# Designing a minibinder against a Bacteroidota Tudor domain protein

Our target is a Tudor domain-containing protein from an unclassified member of the Bacteroidota, and we may be looking at just one domain of it.

Target sequence: MKKSILVILFIAFSAITFQSCKNNVNFKVGMTVAAKWTDNNYYLATITSINGDKYAVDYTDGSKGEVKATDLKVTNEKSELKAGNKVLAVWAGSKFYSGTIKEIKENGAVITWDDGTADSEVAFGKILKTE

The site mixes aromatic, polar and charged side chains. Strands contribute W37, Y43, Y59, G62, S63, Y97 and W113, while loops supply D61, W91 through K95, and D115 through A118.

We begin with this 85-residue minibinder: QSPEEILEEMRELLRRRLEEYYAGRAGEGFAQEILREIEELFRRYPVGSQEELEEAMRKITDPLSALKLLESYIDEYERSVRRNQ

Here is the predicted structure of the unmutated complex.
Amino acid sequence: MKKSILVILFIAFSAITFQSCKNNVNFKVGMTVAAKWTDNNYYLATITSINGDKYAVDYTDGSKGEVKATDLKVTNEKSELKAGNKVLAVWAGSKFYSGTIKEIKENGAVITWDDGTADSEVAFGKILKTE
Amino acid sequence: QSPEEILEEMRELLRRRLEEYYAGRAGEGFAQEILREIEELFRRYPVGSQEELEEAMRKITDPLSALKLLESYIDEYERSVRRNQ
Repeated sequence: MKKSILVILFIAFSAITFQSCKNNVNFKVGMTVAAKWTDNNYYLATITSINGDKYAVDYTDGSKGEVKATDLKVTNEKSELKAGNKVLAVWAGSKFYSGTIKEIKENGAVITWDDGTADSEVAFGKILKTE
Repeated sequence: QSPEEILEEMRELLRRRLEEYYAGRAGEGFAQEILREIEELFRRYPVGSQEELEEAMRKITDPLSALKLLESYIDEYERSVRRNQ
């Protein structure tokens, strides 16, 4: 005779443990990144110096910032991206916006934007996976 | 006119246009009005590439995209003046 309590315990047992997968990003001077600005949005930038836990960045419009590693994200290469990936991508200028890859093309990906703006193609180097 | 006053002017414009849009008061030509306002901002307070701005504007026919471009322009301007001053 099957006991309902025992079945519930087995289901709960199987669901419980996450192992944390951390990206071990080795940031370097000259690397192109998404850097969080004081408005909490991400912008395309280049690392210009590293001093301990502080990263100096140049944004593409000539402005400068200093951030921590937790404010940086590495952009992804074409080989790391596929249709259905959730991403941050540069819609225009240097600001990253959230969306989903609809289609991979030769030099970029077509993004379906979360805010409902029309689909548009973004060049590789301006796209990063968030999931 | 100080950078702070210029930014306040730009953000007032964005706030007014956002309010008009979400209140359902965006009439015909709303997107084009905003694009013309962005062109005027570029003329008076340039930031970034004219070519890239024009390319972005050519892709825009809808109000939401026009508002997004206005916001993006203001954010780029703020970064440019707060670190170059």

It meets the target mainly through helix 4. There, binder K68 lies against target W91 and Y97, forms a salt bridge with D115 and hydrogen-bonds to T117. Further along, binder R79 rests on target W37 and Y43 and pairs with D61.

Every structure and binding effect we discuss is a computed prediction, with no measurement behind it. We compare each variant with the best design so far, the parent sequence. Mutations always refer to the binder.

## 1. S65I and K68W

With S65I and K68W together in helix 4, computed binding goes down. The variant has no reliable pose, so we can only reason from the parent sequence. Tryptophan cannot replace the lysine's salt bridge to target D115, and isoleucine adds bulk where serine grazes W91, T117 and A118. Either could be responsible.

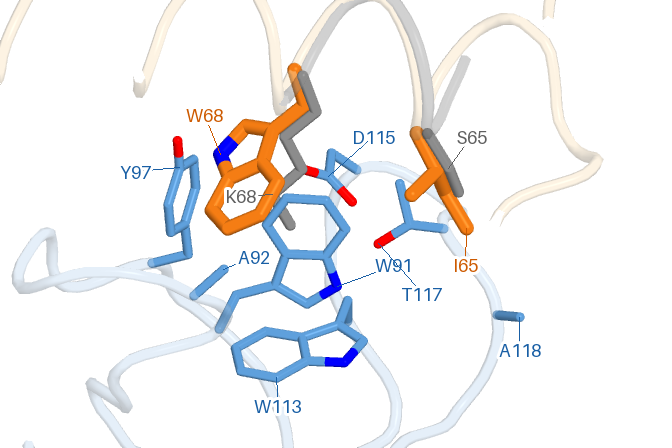
K68W and S65I are overlaid on the earlier pose near target W91, D115 and T117, with old side chains gray, new ones orange and target residues blue. These views use one predicted model apiece and draw its polar contacts as dashes; only those that persist from model to model count as bonds in the text.

## 2. S65R

S65R alone is predicted to destabilize the complex. Again, no trustworthy pose emerges. The serine makes only glancing contact with the target, yet replacing it matters, perhaps because there is little room beside target W91 and T117.

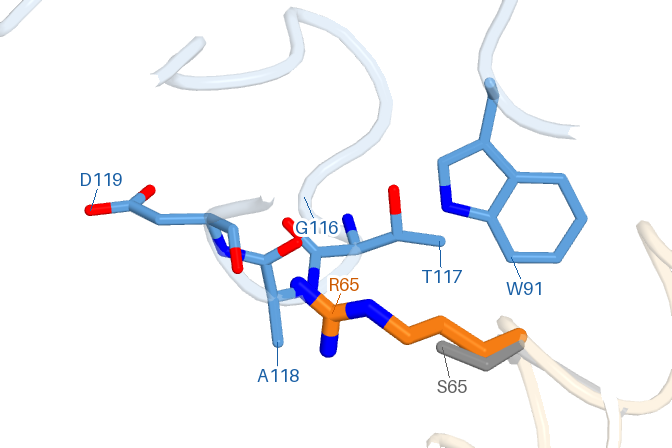
S65R is overlaid on the earlier pose beside target W91, T117 and A118.

## 3. A56V and D75V

Next come A56V in helix 3 and D75V in helix 4, and the modelled interaction gets much stronger. Valine at 56 turns a faint touch on target A92 into real packing. Position 75 trades its salt bridge with target K95 for nonpolar contact with Y43, while binder R83 gains bonds to target D61 and S63. Better hydrophobic fit is a plausible reason, though we cannot divide the credit. Both mutations enter the parent sequence.

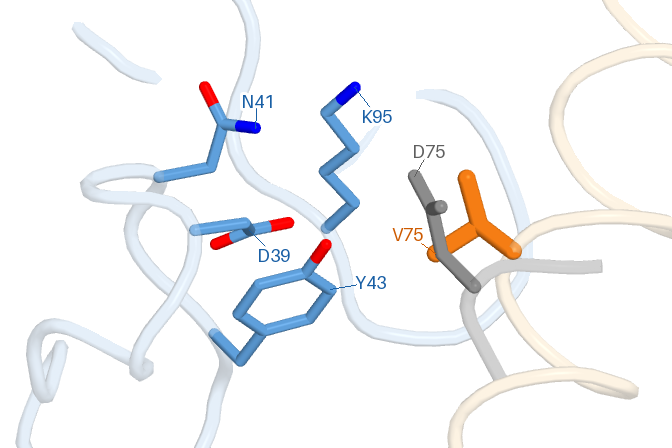
D75V is shown with target Y43 and K95.

## 4. G29E and E71M

Combining G29E in helix 2 with E71M in helix 4 ranks worse. Position 29 has no lasting target contact either way. Methionine at 71 gives up the glutamate's light touch on target K95 and Y97. The pose also shifts, and although binder E76 gains a hydrogen bond to target S94, R83 loses its bonds to D61 and S63. Glutamate may suit the neighboring lysine better, but the pair leaves that uncertain.

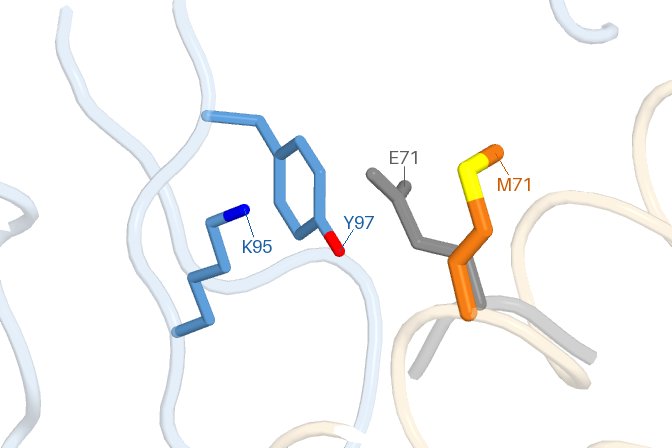
E71M is shown with target K95 and Y97.

## 5. R79N

When we make R79N in helix 4, computed binding falls. Arginine lies against target W37 and Y43 while forming a salt bridge with D61. Asparagine hydrogen-bonds to both aromatic residues, but loses the packing and the charge pair, and binder R83 loses hydrogen bonds too. Apparently a short, neutral side chain is a poor substitute here.

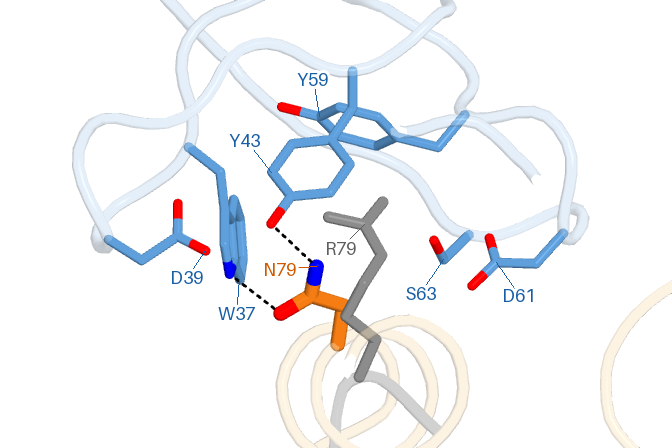
R79N is shown among target W37, Y43 and D61.

## 6. K68R and R83E

The helix 4 pair K68R and R83E ranks far worse. No dependable pose is found. Arginine keeps the charge at 68 but changes its shape, while glutamate at 83 puts a negative charge where arginine pairs with target D61. Repulsion is a reasonable suspicion, though neither mutation is isolated.

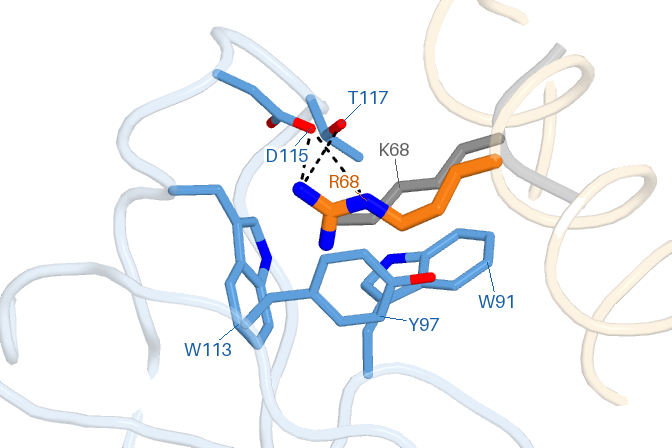
K68R is shown with target W91, Y97, D115 and T117.

## 7. R79W

R79W is predicted to destabilize the complex severely. Its placement is too uncertain to read new contacts. Tryptophan might seem a natural partner for target W37 and Y43, but like asparagine, it cannot form a salt bridge with D61. Together, these variants suggest that the position needs both reach and positive charge.

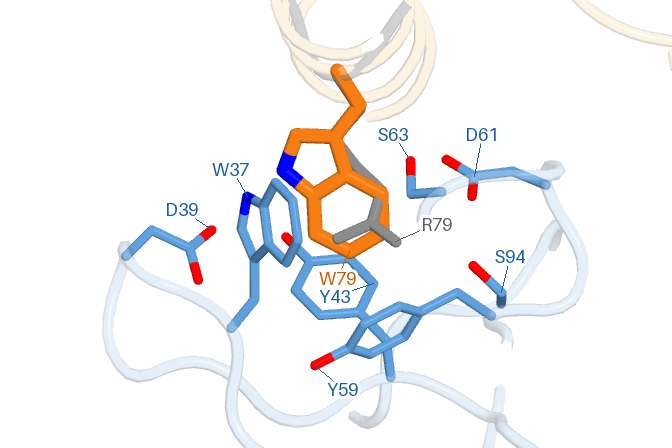
R79W is overlaid on the earlier pose among target W37, Y43 and D61.

## 8. S72V

With S72V in helix 4, computed binding goes up. Serine only brushes target A92 and Y97, whereas valine settles against both and against W91. It probably fills a hydrophobic gap. Binder E76 also gains hydrogen bonds to target S94, although R83 loses its bond to S63. We carry S72V forward.

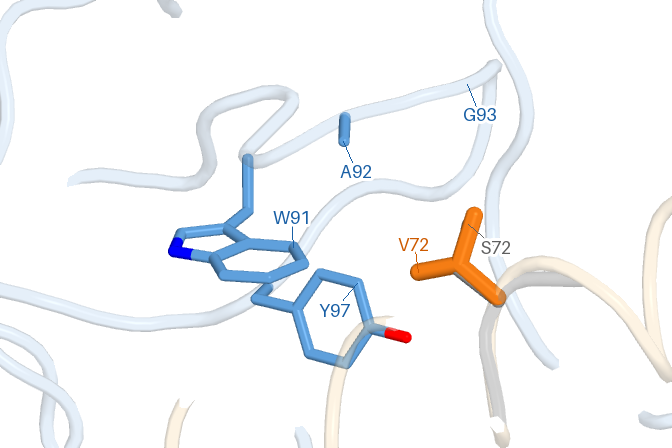
S72V is shown with target W91, A92 and Y97, the old binder overlaid on the new pose.

## 9. D62N and L69Y

The modelled interaction weakens with D62N, in a loop, and L69Y, in helix 4. Position 62 still skims target A118, and tyrosine rests on W91 as leucine does. Binder K59 even gains a hydrogen bond to the backbone of W91. The contacts do not explain this loss.

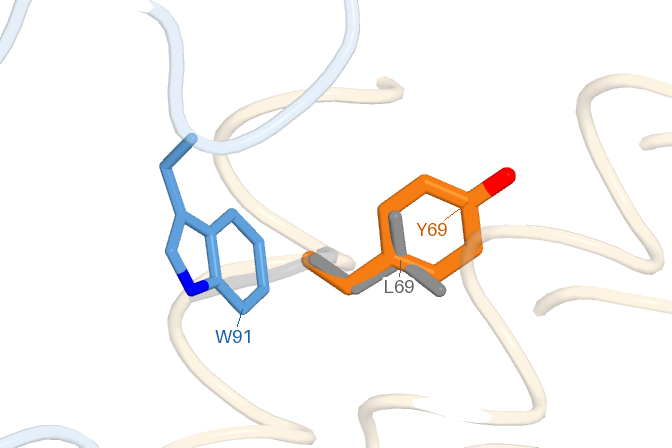
L69Y is shown against target W91.

## 10. S65N and K68D

For S65N with K68D, computed binding drops sharply. The variant yields no credible pose. Aspartate puts a negative charge where lysine pairs with target D115, and it is too short to reproduce the packing along W91 and Y97. That is a likely problem, but position 65 has already proved sensitive by itself.

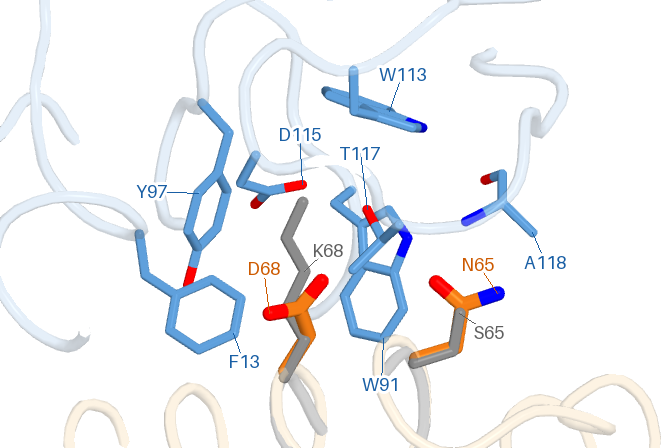
K68D and S65N are overlaid on the earlier pose near target W91, Y97, D115 and T117.

## 11. G48A

The loop mutation G48A is predicted to stabilize the complex. Glycine has no persistent target contact, while alanine just reaches target D61. Binder E52 also gains a hydrogen bond to the backbone of target G93. The added methyl group may help by restricting the loop's flexibility. G48A joins the parent sequence.

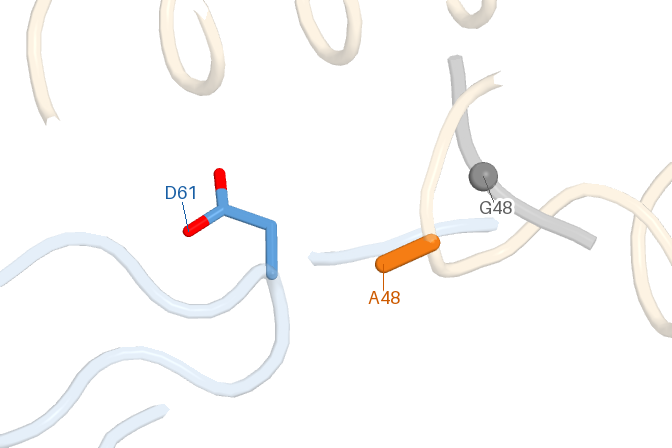
G48A is shown near target D61.

## 12. E12D and V75M

Now take E12D in helix 1 with V75M in helix 4: this variant ranks much worse. Position 12 stays clear of the target. Methionine at 75 lies against target K95 instead of Y43, binder E71 loses its salt bridge to K95, and binder V72 loses contact with A92. The longer side chain may disturb its neighbors, although an effect of E12D on the fold remains possible.

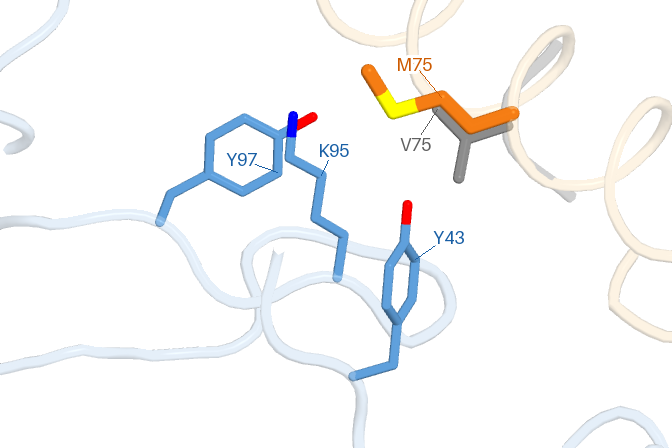
V75M is shown with target Y43, K95 and Y97.

## 13. E52V

E52V, in helix 3, lowers computed binding. Glutamate hydrogen-bonds to the backbone of target G93, while valine makes no sustained contact. We seem to lose a polar link to this loop and get no packing in return.

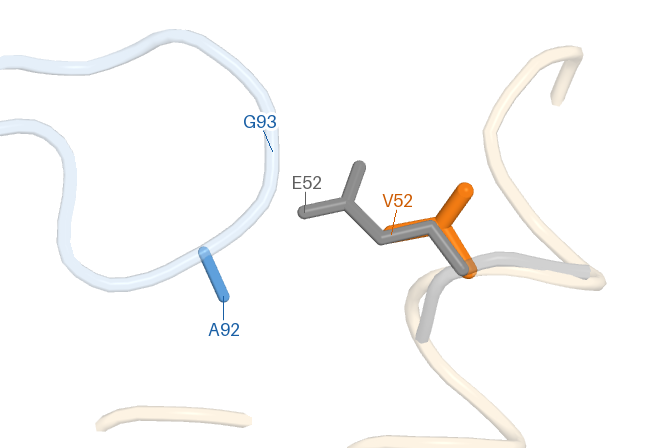
E52V is shown near target A92 and G93.

## 14. V56Y

With V56Y, the modelled interaction gets weaker. Valine packs against target W91 and A92. Tyrosine keeps the A92 contact and hydrogen-bonds to the backbone of W91, but no longer packs against it, and binder V72 loses contact with A92. A compact side chain probably shares this space better.

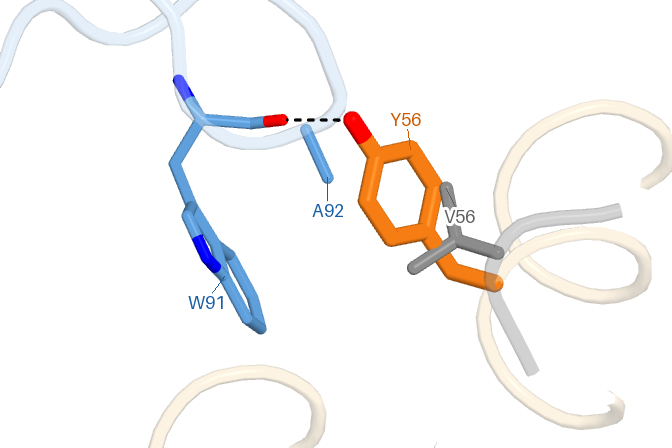
V56Y is shown with target W91 and A92.

## 15. G29E and S49A

G29E returns, this time with the loop mutation S49A, and the variant ranks better. Position 29 still makes no regular target contact. Alanine at 49 lightly touches target G93, which serine does not, and binder A48 now packs against D61. The loop may be seated more snugly, or glutamate may favor helix 2 more than glycine does. We cannot separate these effects, and both mutations are kept.

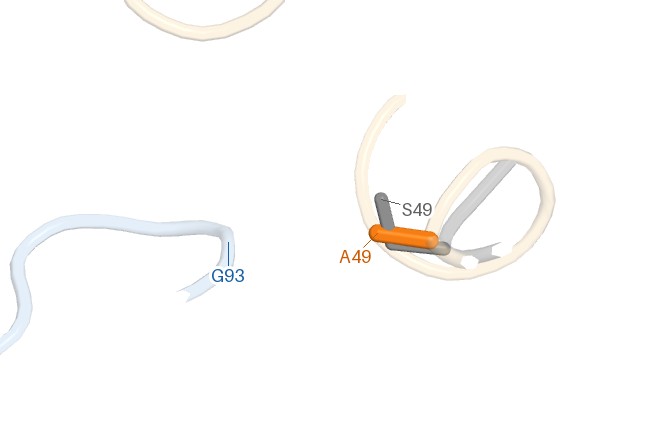
S49A is shown near target G93.

## 16. V72Q

V72Q makes the modelled interaction far weaker. Glutamine replaces valine's packing against target W91, A92 and Y97 with hydrogen bonds to Y97 and the backbone of A92. Meanwhile, binder E52 and E76 lose their bonds to the backbone of target G93 and S94, respectively. As with the original serine, a polar group seems less suitable here than valine.

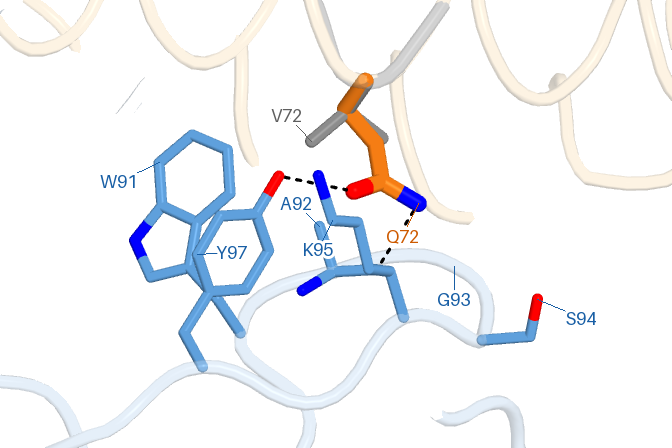
V72Q is shown with target W91, A92 and Y97, the old binder overlaid on the new pose.

## 17. E76K

Reversing a charge in helix 4 with E76K sends computed binding steeply down. Glutamate sits near the negative target D61, so lysine might look attractive. But glutamate also hydrogen-bonds to target S94, including its backbone, and lysine finds no stable partner. Binder A48, E52 and L53 lose contacts as well. The bonds to S94 apparently outweigh any repulsion.

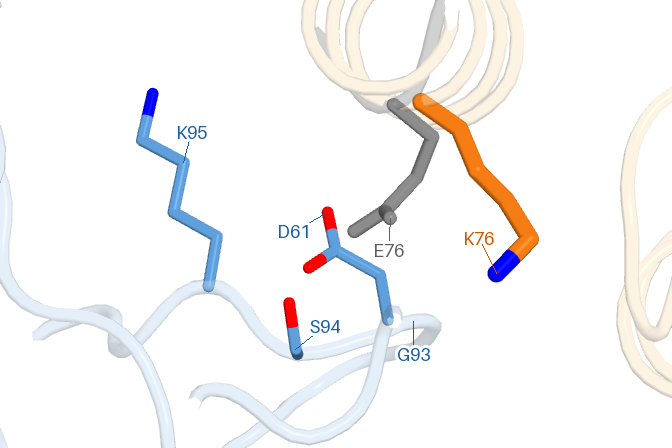
E76K is shown with target D61 and S94.

## 18. K68Y and S80Y

Together, K68Y and S80Y in helix 4 are predicted to destabilize the complex greatly. Tyrosine at 68 keeps the packing on target W91, Y97, D115 and T117 and hydrogen-bonds to D115, but the salt bridge and the hydrogen bond to T117 disappear. Position 80 only grazes target D61 either way. The missing positive charge is the likelier cause, though S80Y may contribute.

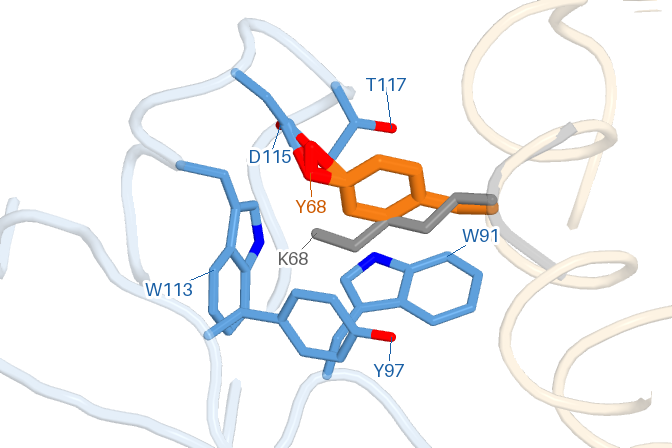
K68Y is shown among target W91, Y97, D115 and T117.

## 19. V72A

The V72A variant ranks worse. Alanine still meets target W91 but no longer reaches A92 or Y97. Being nonpolar thus seems insufficient, and the side chain probably needs valine's volume too.

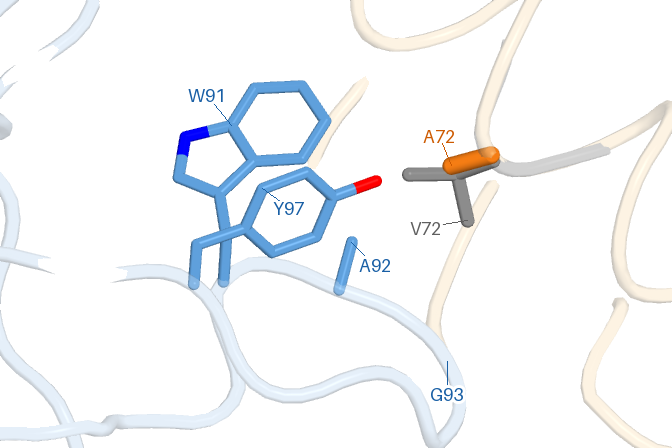
V72A is shown with target W91, A92 and Y97.

## What this target wants from a binder

The best design carries G29E, G48A, S49A, A56V, S72V and D75V. It ranks far better than the start, and its interface is predicted with confidence.

Final sequence: QSPEEILEEMRELLRRRLEEYYAGRAGEEFAQEILREIEELFRRYPVAAQEELEEVMRKITDPLSALKLLEVYIVEYERSVRRNQ

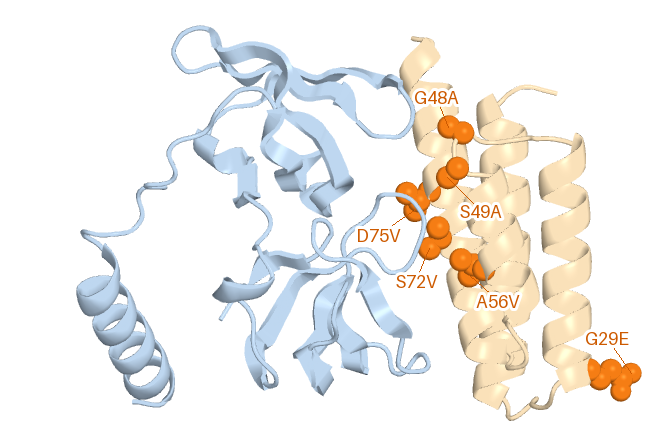
The whole final complex is shown with the target pale blue, the binder pale orange and the side chains that differ from the start as orange spheres.

The predictions favor long, positive side chains where target aromatic residues sit beside an aspartate. Binder R79 spans target W37, Y43 and Y59 and pairs with D61. Binder K68 does a similar job at W91, Y97 and D115, although it is only ever replaced alongside another mutation.

They also favor compact hydrophobic residues: V56 against target W91, V72 against W91, A92 and Y97, and V75 against Y43. The evidence is clearest at 72, where valine outranks serine, glutamine and alanine. Binder L64 and L69 add packing on target T117 and W91, respectively.

Around this core, the predictions favor glutamates at binder 52 and 76, hydrogen-bonded to target G93 and S94, and more tentatively at 71, paired with K95. Alanine suits binder loop position 48, and possibly 49.

Finally, they argue against enlarging binder 56 or 65, and probably 75, against removing the positive charge at 79 or likely 68, and against reversing the charge at 76. At this site, trading packing or a salt bridge for new hydrogen bonds repeatedly goes with weaker computed binding.